The target, a TerB family tellurite resistance protein from Alistipes indistinctus: MLKLFTKSTRNQNSEVDQFYSQFSEEQKAAIICNLFVMMAADGNLHGNEKNLLNSICDSFSMPLEDIAVTKLARKGAEYASTILNDMELSQKEWYIMLLYSMIYADGHADEEEIDLLIHLAEQIGVSQEQCAKIIEKSISIMNQFIK

The starting binder, an antibody Fv: VH: DVQLQESGPSLVKPSQTLSLTCSVTGDSVRKLAISWIRKFPGNRLEYMGYVDDEGDTDYNPSLKSRISITRDTSKNQYYLDLNSVTTEDTATYYCANDNGTYWGQGTLVTVSA VL: DIVLTQSPATLSVTPGNSVSLSCRASQSVDAFFHWYQQKSHESPRLLIKYAVELESGIPSRFRGRGRGTRFRLSINSVETEDFGMYFCQQSNAEVLTFGGGTKLEIK

A model of the two together, with the target as the first chain:
Amino acid sequence: MLKLFTKSTRNQNSEVDQFYSQFSEEQKAAIICNLFVMMAADGNLHGNEKNLLNSICDSFSMPLEDIAVTKLARKGAEYASTILNDMELSQKEWYIMLLYSMIYADGHADEEEIDLLIHLAEQIGVSQEQCAKIIEKSISIMNQFIK
Amino acid sequence: DVQLQESGPSLVKPSQTLSLTCSVTGDSVRKLAISWIRKFPGNRLEYMGYVDDEGDTDYNPSLKSRISITRDTSKNQYYLDLNSVTTEDTATYYCANDNGTYWGQGTLVTVSA
Amino acid sequence: DIVLTQSPATLSVTPGNSVSLSCRASQSVDAFFHWYQQKSHESPRLLIKYAVELESGIPSRFRGRGRGTRFRLSINSVETEDFGMYFCQQSNAEVLTFGGGTKLEIK
Repeated sequence: MLKLFTKSTRNQNSEVDQFYSQFSEEQKAAIICNLFVMMAADGNLHGNEKNLLNSICDSFSMPLEDIAVTKLARKGAEYASTILNDMELSQKEWYIMLLYSMIYADGHADEEEIDLLIHLAEQIGVSQEQCAKIIEKSISIMNQFIK
Repeated sequence: DVQLQESGPSLVKPSQTLSLTCSVTGDSVRKLAISWIRKFPGNRLEYMGYVDDEGDTDYNPSLKSRISITRDTSKNQYYLDLNSVTTEDTATYYCANDNGTYWGQGTLVTVSA
Repeated sequence: DIVLTQSPATLSVTPGNSVSLSCRASQSVDAFFHWYQQKSHESPRLLIKYAVELESGIPSRFRGRGRGTRFRLSINSVETEDFGMYFCQQSNAEVLTFGGGTKLEIK
């Protein structure tokens, strides 16, 4: 799970590093902000969800307490999503997979978390049907890492 | 560790400008966003505004016609100017970083004839 | 502005007993919500960040819970050093706001 979304110190890959470098600082902050909103939706701020959030913060070199994140939090998650609407399709797919991984970090998903995921996807122009295809792709990729 | 300290006059006359300085010392190599908060008699806290790590400001709308927050990064100092004060501006003034980890000791400013 | 309403205004407790303080927001602030302690003649001190996360150096007898509009701060087995003012604060809007405070005093 975490290996899909973080740099691998063991398998340095210039394409992966280049992918992360393509996010603007404001986009990184918006991703962290909305990842936290997803994590907070079930009230669980520890365990696997916190580990995933921290790993993303480390990969972006941007802690949750970074001023860029706190500025977006003051404007709210809907404004943060307007920052992400301009992402490339591959970035949007990665972001949706990341949100889905947050839902399953503790092995459980409830209806409220799925509804929030669909809502956040729609805010960046990803329909529910497209979101479902991205989730199926995410599951397939994770199965490949297991083997 | 970061330390913040407010300085300025303790007494200001009505209609004058209240001017305070927040000095930052310690491990201050990283950029900071500094907020100004005041505490009125009776324990009411009011966020006044901030200046971020790029020098952009955001002010409480109730104060925006009278407030200016500026900085001098070469001196690690942050400034609050509040124009046209009245006795209702009597308060203890604090500077803090934006996530609330570091606060100055506070300085009481009395506005009186 | 998001209004934070703290209750009770004053809470009298004998050291060793446990207490709970409440804060209600006029609209959702998600988990962008924090608790501060302010003792006499001191600056505010951050206790709990993001509704539930204990700030470094804060004793584990302090616990935060809640999300959205309803938040609580619990102090298990109050110590004499805990007496003072407690403020809630939200950071989910451009205008940051504070609650009116709860005074924790010795009974």

Binder residues carry H: for the heavy chain or L: for the light chain and are numbered sequentially along each. Target residues have no prefix. All structures and binding effects here are computed, not measured, and may be mistaken.

The site is mostly helical. The light chain covers a hydrophobic patch formed by F36, V37, L64 and A73, and reaches L45 in a loop. The heavy chain meets I67, T70 and K71, and both chains converge on R74. The parent sequence is the best design so far, initially the starting binder.

## Variant 1

L:A93->Y enlarges a CDR-L3 residue whose backbone hydrogen-bonds to that of R74. Does it improve complementarity with the target?

Result: No, predicted binding worsens. The variant has no reliable bound structure, so crowding by the ring is only a guess. The alanine stays.

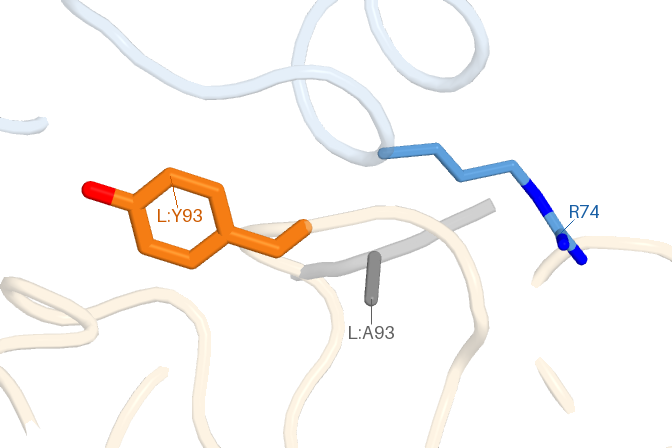
L:A93->Y beside R74, with the old side chain gray, the new one orange and the target blue. Only one of the repeated predictions is pictured each time, with dashes for its possible hydrogen bonds; only those that persist from model to model count as bonds in the text.

## Variant 2

H:S35->N replaces a CDR-H1 serine that only grazes R74. How does this variant stack up against the parent sequence?

Result: Far ahead in predicted binding, and it becomes the parent sequence. H:N35 hydrogen-bonds to R74, probably helped by its longer reach. Elsewhere, L:D30 meets V37, L:R67 meets G43 and L:E94 adds a backbone hydrogen bond to R74, while H:D98 loses its bond to T70.

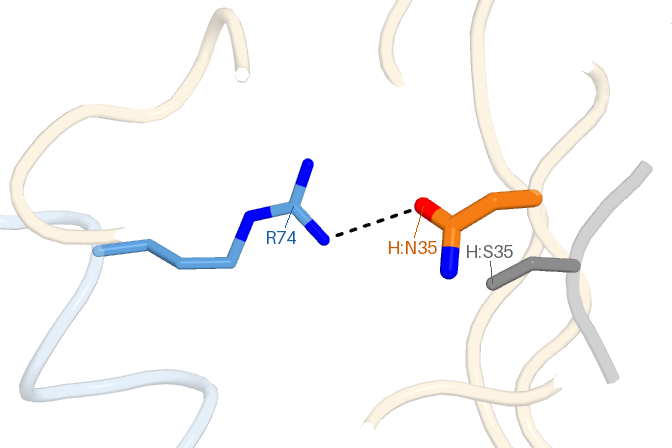
H:S35->N beside R74.

## Variant 3

L:S91->N makes the same exchange in CDR-L3, where the serine brushes A73 and R74. Does this variant lose affinity?

Result: Yes, much of the predicted affinity is lost, and the serine stays. No dependable complex emerges. Perhaps the amide is buried here without hydrogen-bond partners.

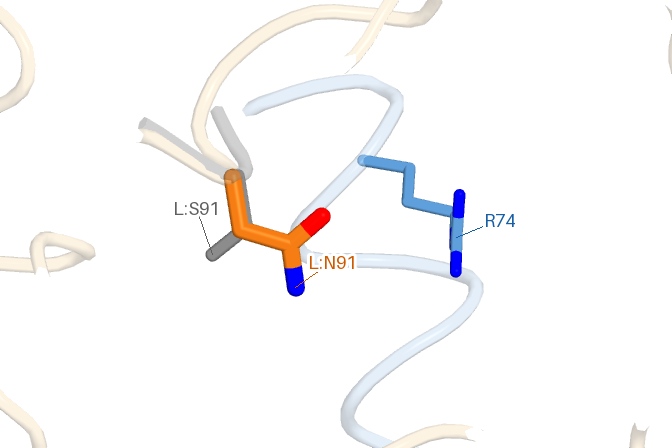
L:S91->N near R74.

## Variant 4

H:Y50->I + L:F32->Y + L:A93->Q alters three loops. H:Y50 rests against R74, L:F32 lies on F36, V37 and A73, and L:A93 bonds to R74 backbone to backbone. Is this variant going to bind worse?

Result: Yes, it is predicted to bind far worse and is set aside. Its placement on the target is uncertain, and the loss cannot be assigned to any one mutation.

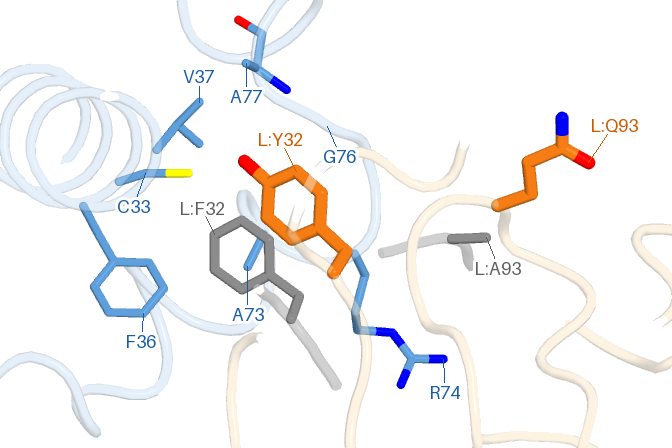
The L:F32->Y + L:A93->Q mutations, with target residues including F36, V37, A73 and R74.

## Variant 5

H:D53->T removes a CDR-H2 aspartate that touches I67 and forms a salt bridge with K71. What would you expect against the target?

Result: Expect much weaker binding, so the aspartate remains. There is no trustworthy structure to inspect, but neutral threonine cannot form that salt bridge, which is a likely cause.

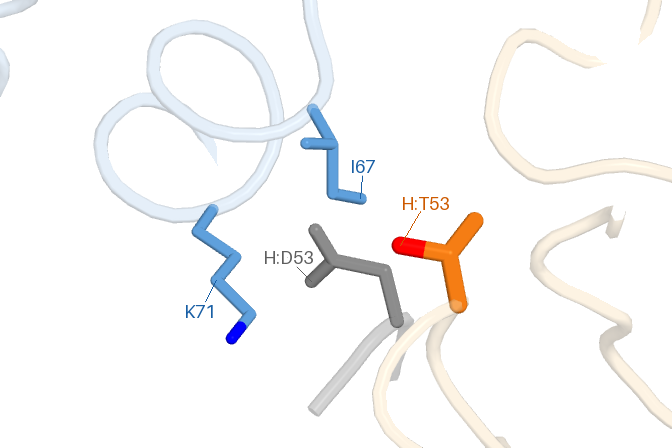
H:D53->T with I67 and K71.

## Variant 6

H:D98->R reverses a charge in CDR-H3, where the aspartate lightly contacts E65, I67 and T70. Judge this variant: does binding drop?

Result: Yes, predicted binding drops steeply, and the mutation is discarded. The bound arrangement is unresolved. Although E65 offers an opposite charge, arginine may be too long for the space or be repelled by R74.

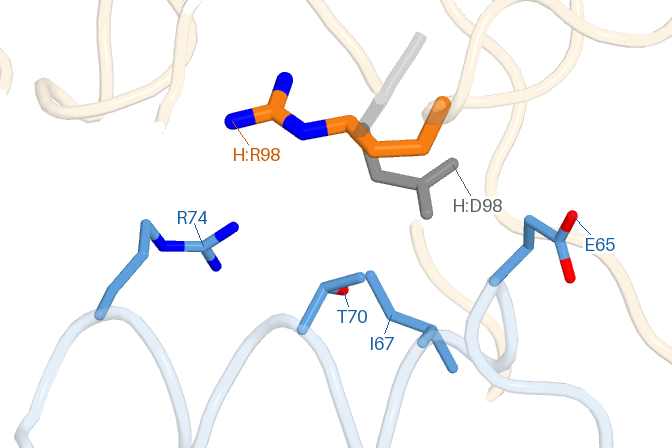
H:D98->R among E65, I67, T70 and R74.

## Variant 7

L:S91->D puts an acid in place of the serine that skims A73 and R74. Does it improve the fit at the interface?

Result: No, computed binding worsens greatly, and the parent sequence stands. No convincing complex is found. Burying a carboxylate may cost more than any attraction to R74 repays.

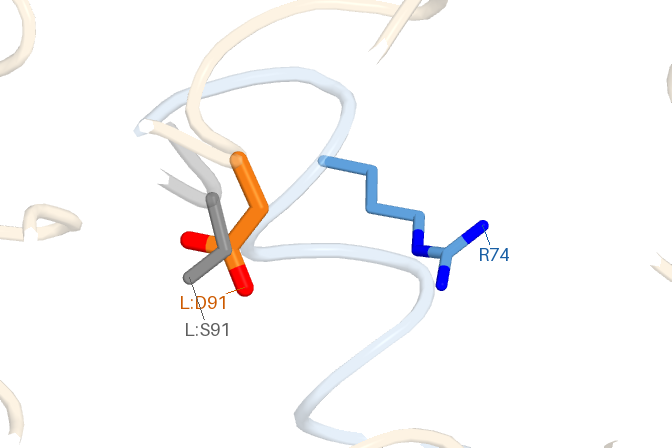
L:S91->D near R74.

## Variant 8

H:A33->I enlarges a CDR-H1 alanine that just reaches I67. How does this variant compare with the parent sequence?

Result: Behind it in predicted binding, so alanine is retained. H:I33 sits against I67 and K71, but L:D30 leaves V37, L:R67 leaves G43 and L:E53 loses a salt bridge with K50. The added bulk may shift the whole Fv, gaining local contact at the light chain's expense.

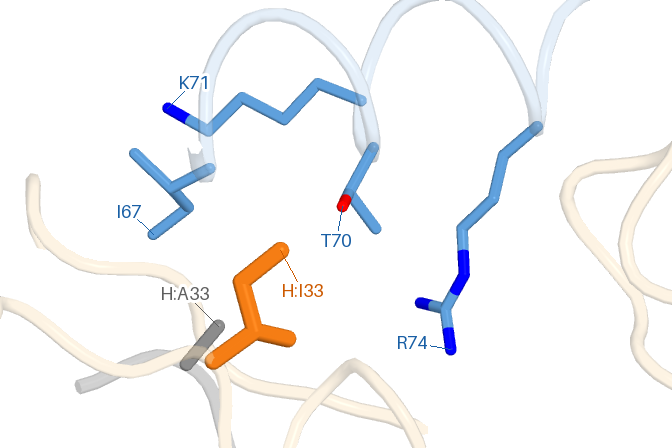
H:A33->I with I67, T70, K71 and R74.

## Variant 9

L:F32->W + L:N92->Y + L:A93->V enlarges three side chains. L:F32 covers F36, V37 and A73, L:N92 grazes A73, R74 and G76, and L:A93 shares a backbone hydrogen bond with R74. Does this variant lose affinity?

Result: Yes, modelled affinity falls sharply, and the combination is dropped. Crowding is plausible, but with three changes and no reliable structure, the cause stays open.

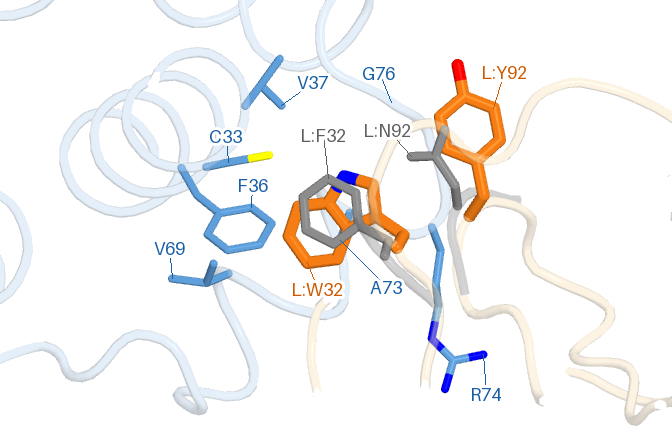
The L:F32->W + L:N92->Y mutations, with target residues including F36, A73, R74 and G76.

## Variant 10

L:S91->I puts a branched hydrocarbon where serine makes faint contact with A73 and R74. Is this variant going to bind worse?

Result: No, it is predicted to bind better and becomes the parent sequence. L:I91 touches those residues just as faintly, so the contacts do not explain the gain. Given how asparagine and aspartate fare, the position may be a largely nonpolar space where isoleucine steadies the loop.

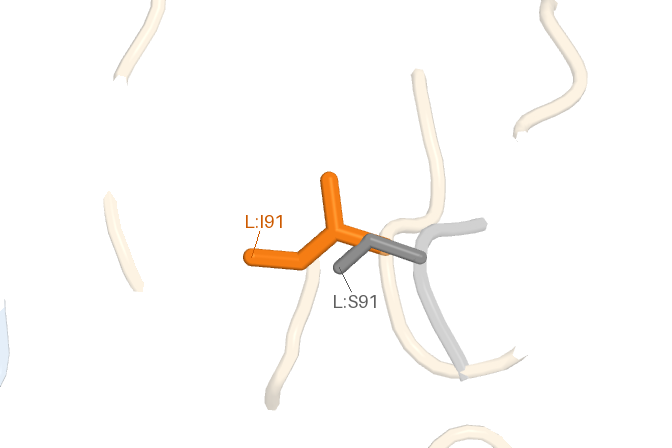
L:S91->I, with no target residue close enough to be drawn.

## Variant 11

L:F32->W, now alone, widens the CDR-L1 ring that lies on F36, V37 and A73. What would you expect against the target?

Result: Expect stronger binding, and the mutation is carried forward. L:W32 keeps F36 and A73, gives up V37 and adds C33, L64 and V69, so the indole probably fills the hydrophobic patch more fully. This suggests that variant 9 suffers from its other mutations or their combination, although it also lacks L:I91.

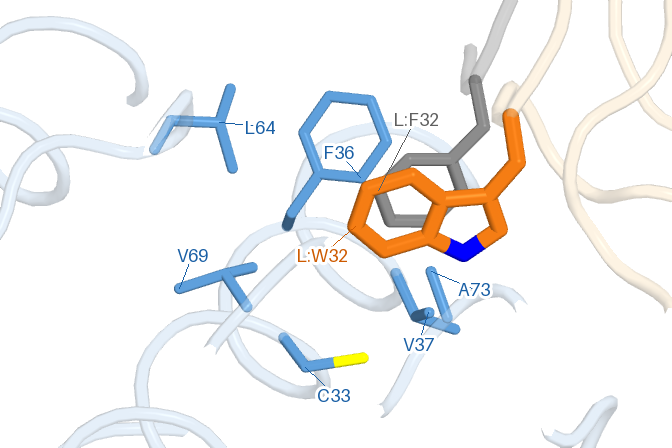
L:F32->W among C33, F36, V37, L64, V69 and A73.

## Variant 12

L:V52->I adds one carbon to a CDR-L2 valine resting on L45. Judge this variant: does binding drop?

Result: Yes, predicted binding drops, and valine stays. L:I52 still meets L45, but L:W32 loses touch with L64. Even this small addition may nudge the light chain out of position.

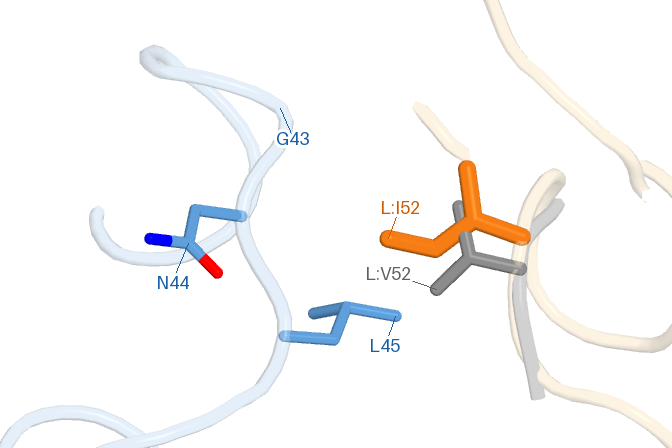
L:V52->I beside G43, N44 and L45.

## Variant 13

L:W32->E substitutes an acid for the ring that contacts C33, F36, L64, V69 and A73. Does it improve complementarity?

Result: No, predicted binding is far worse, so tryptophan remains. The binder cannot be placed with confidence. Glutamate probably leaves the patch poorly covered while bringing a charge into nonpolar surroundings.

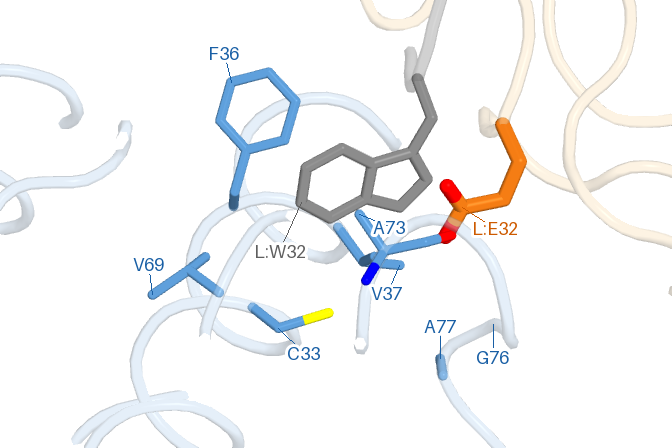
L:W32->E with target residues including C33, F36, V69 and A73.

## Variant 14

L:D30->Y + L:A93->S + L:E94->D alters CDR-L1 and CDR-L3. L:D30 lies against V37, L:A93 now only brushes A73 and R74, and L:E94 has a backbone bond to R74 and a salt bridge with K75. How does this variant stack up against the parent sequence?

Result: Ahead in predicted binding, and all three mutations are kept. L:Y30 stays on V37, L:S93 remains in light contact, and L:D94 keeps the backbone bond but not the salt bridge. H:Y47 loses its hydrogen bond to R74. A ring may suit nonpolar V37 better than an acid does, but no variant isolates that effect.

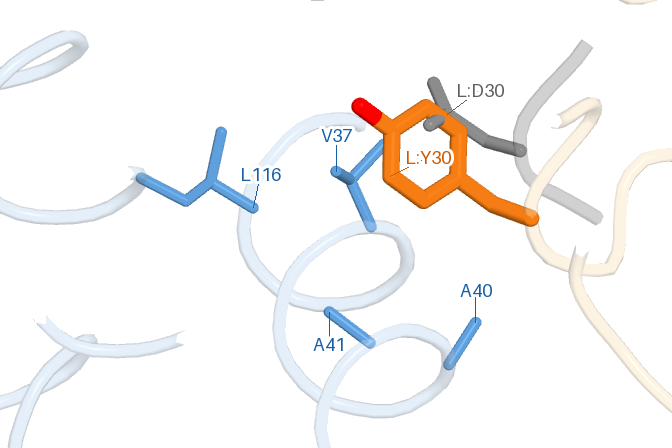
The L:D30->Y mutation with V37, A40, A41 and L116.

## Variant 15

H:N35->Q lengthens the amide side chain that hydrogen-bonds to R74. Does this variant lose affinity?

Result: No, predicted affinity is roughly preserved, and the parent sequence is unchanged. H:Q35 scarcely contacts R74, but H:Y47 regains its hydrogen bond to that arginine, which may compensate.

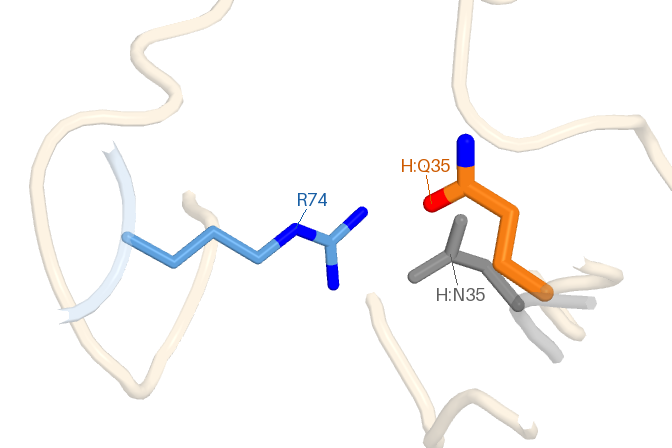
H:N35->Q beside R74.

## What the target wants

The best design carries H:S35->N + L:D30->Y + L:F32->W + L:S91->I + L:A93->S + L:E94->D and is predicted to bind far better than the starting binder.

Its sequence: VH: DVQLQESGPSLVKPSQTLSLTCSVTGDSVRKLAINWIRKFPGNRLEYMGYVDDEGDTDYNPSLKSRISITRDTSKNQYYLDLNSVTTEDTATYYCANDNGTYWGQGTLVTVSA VL: DIVLTQSPATLSVTPGNSVSLSCRASQSVYAWFHWYQQKSHESPRLLIKYAVELESGIPSRFRGRGRGTRFRLSINSVETEDFGMYFCQQINSDVLTFGGGTKLEIK

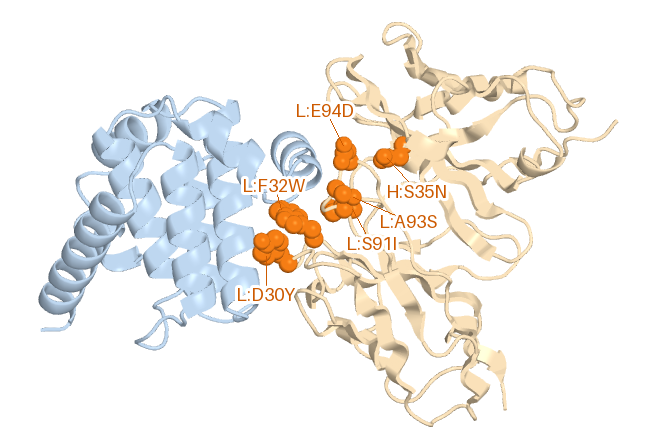
The final complex, with the target pale blue, the binder pale orange and the side chains that differ from the start as orange spheres.

The predictions favor a large aromatic side chain, L:W32, on the patch formed by C33, F36, L64 and A73, along with a nonpolar one at L:I91. Around R74 they favor a hydrogen-bond partner such as the amide of H:N35, with H:Y50 and L:L96 lying against the arginine and L:D94 holding its backbone. K71 appears to want acids: H:D52, H:D53 and H:E54 all pair with it, though only H:D53 is tested. L:Y30, L:S93 and L:D94 are supported only as a group.

The predictions disfavor an acid in place of L:W32, asparagine or aspartate in place of L:I91, threonine in place of H:D53 and arginine in place of H:D98. They also favor keeping H:A33, L:V52 and L:S93 compact, since extra bulk at one position can cost contacts elsewhere.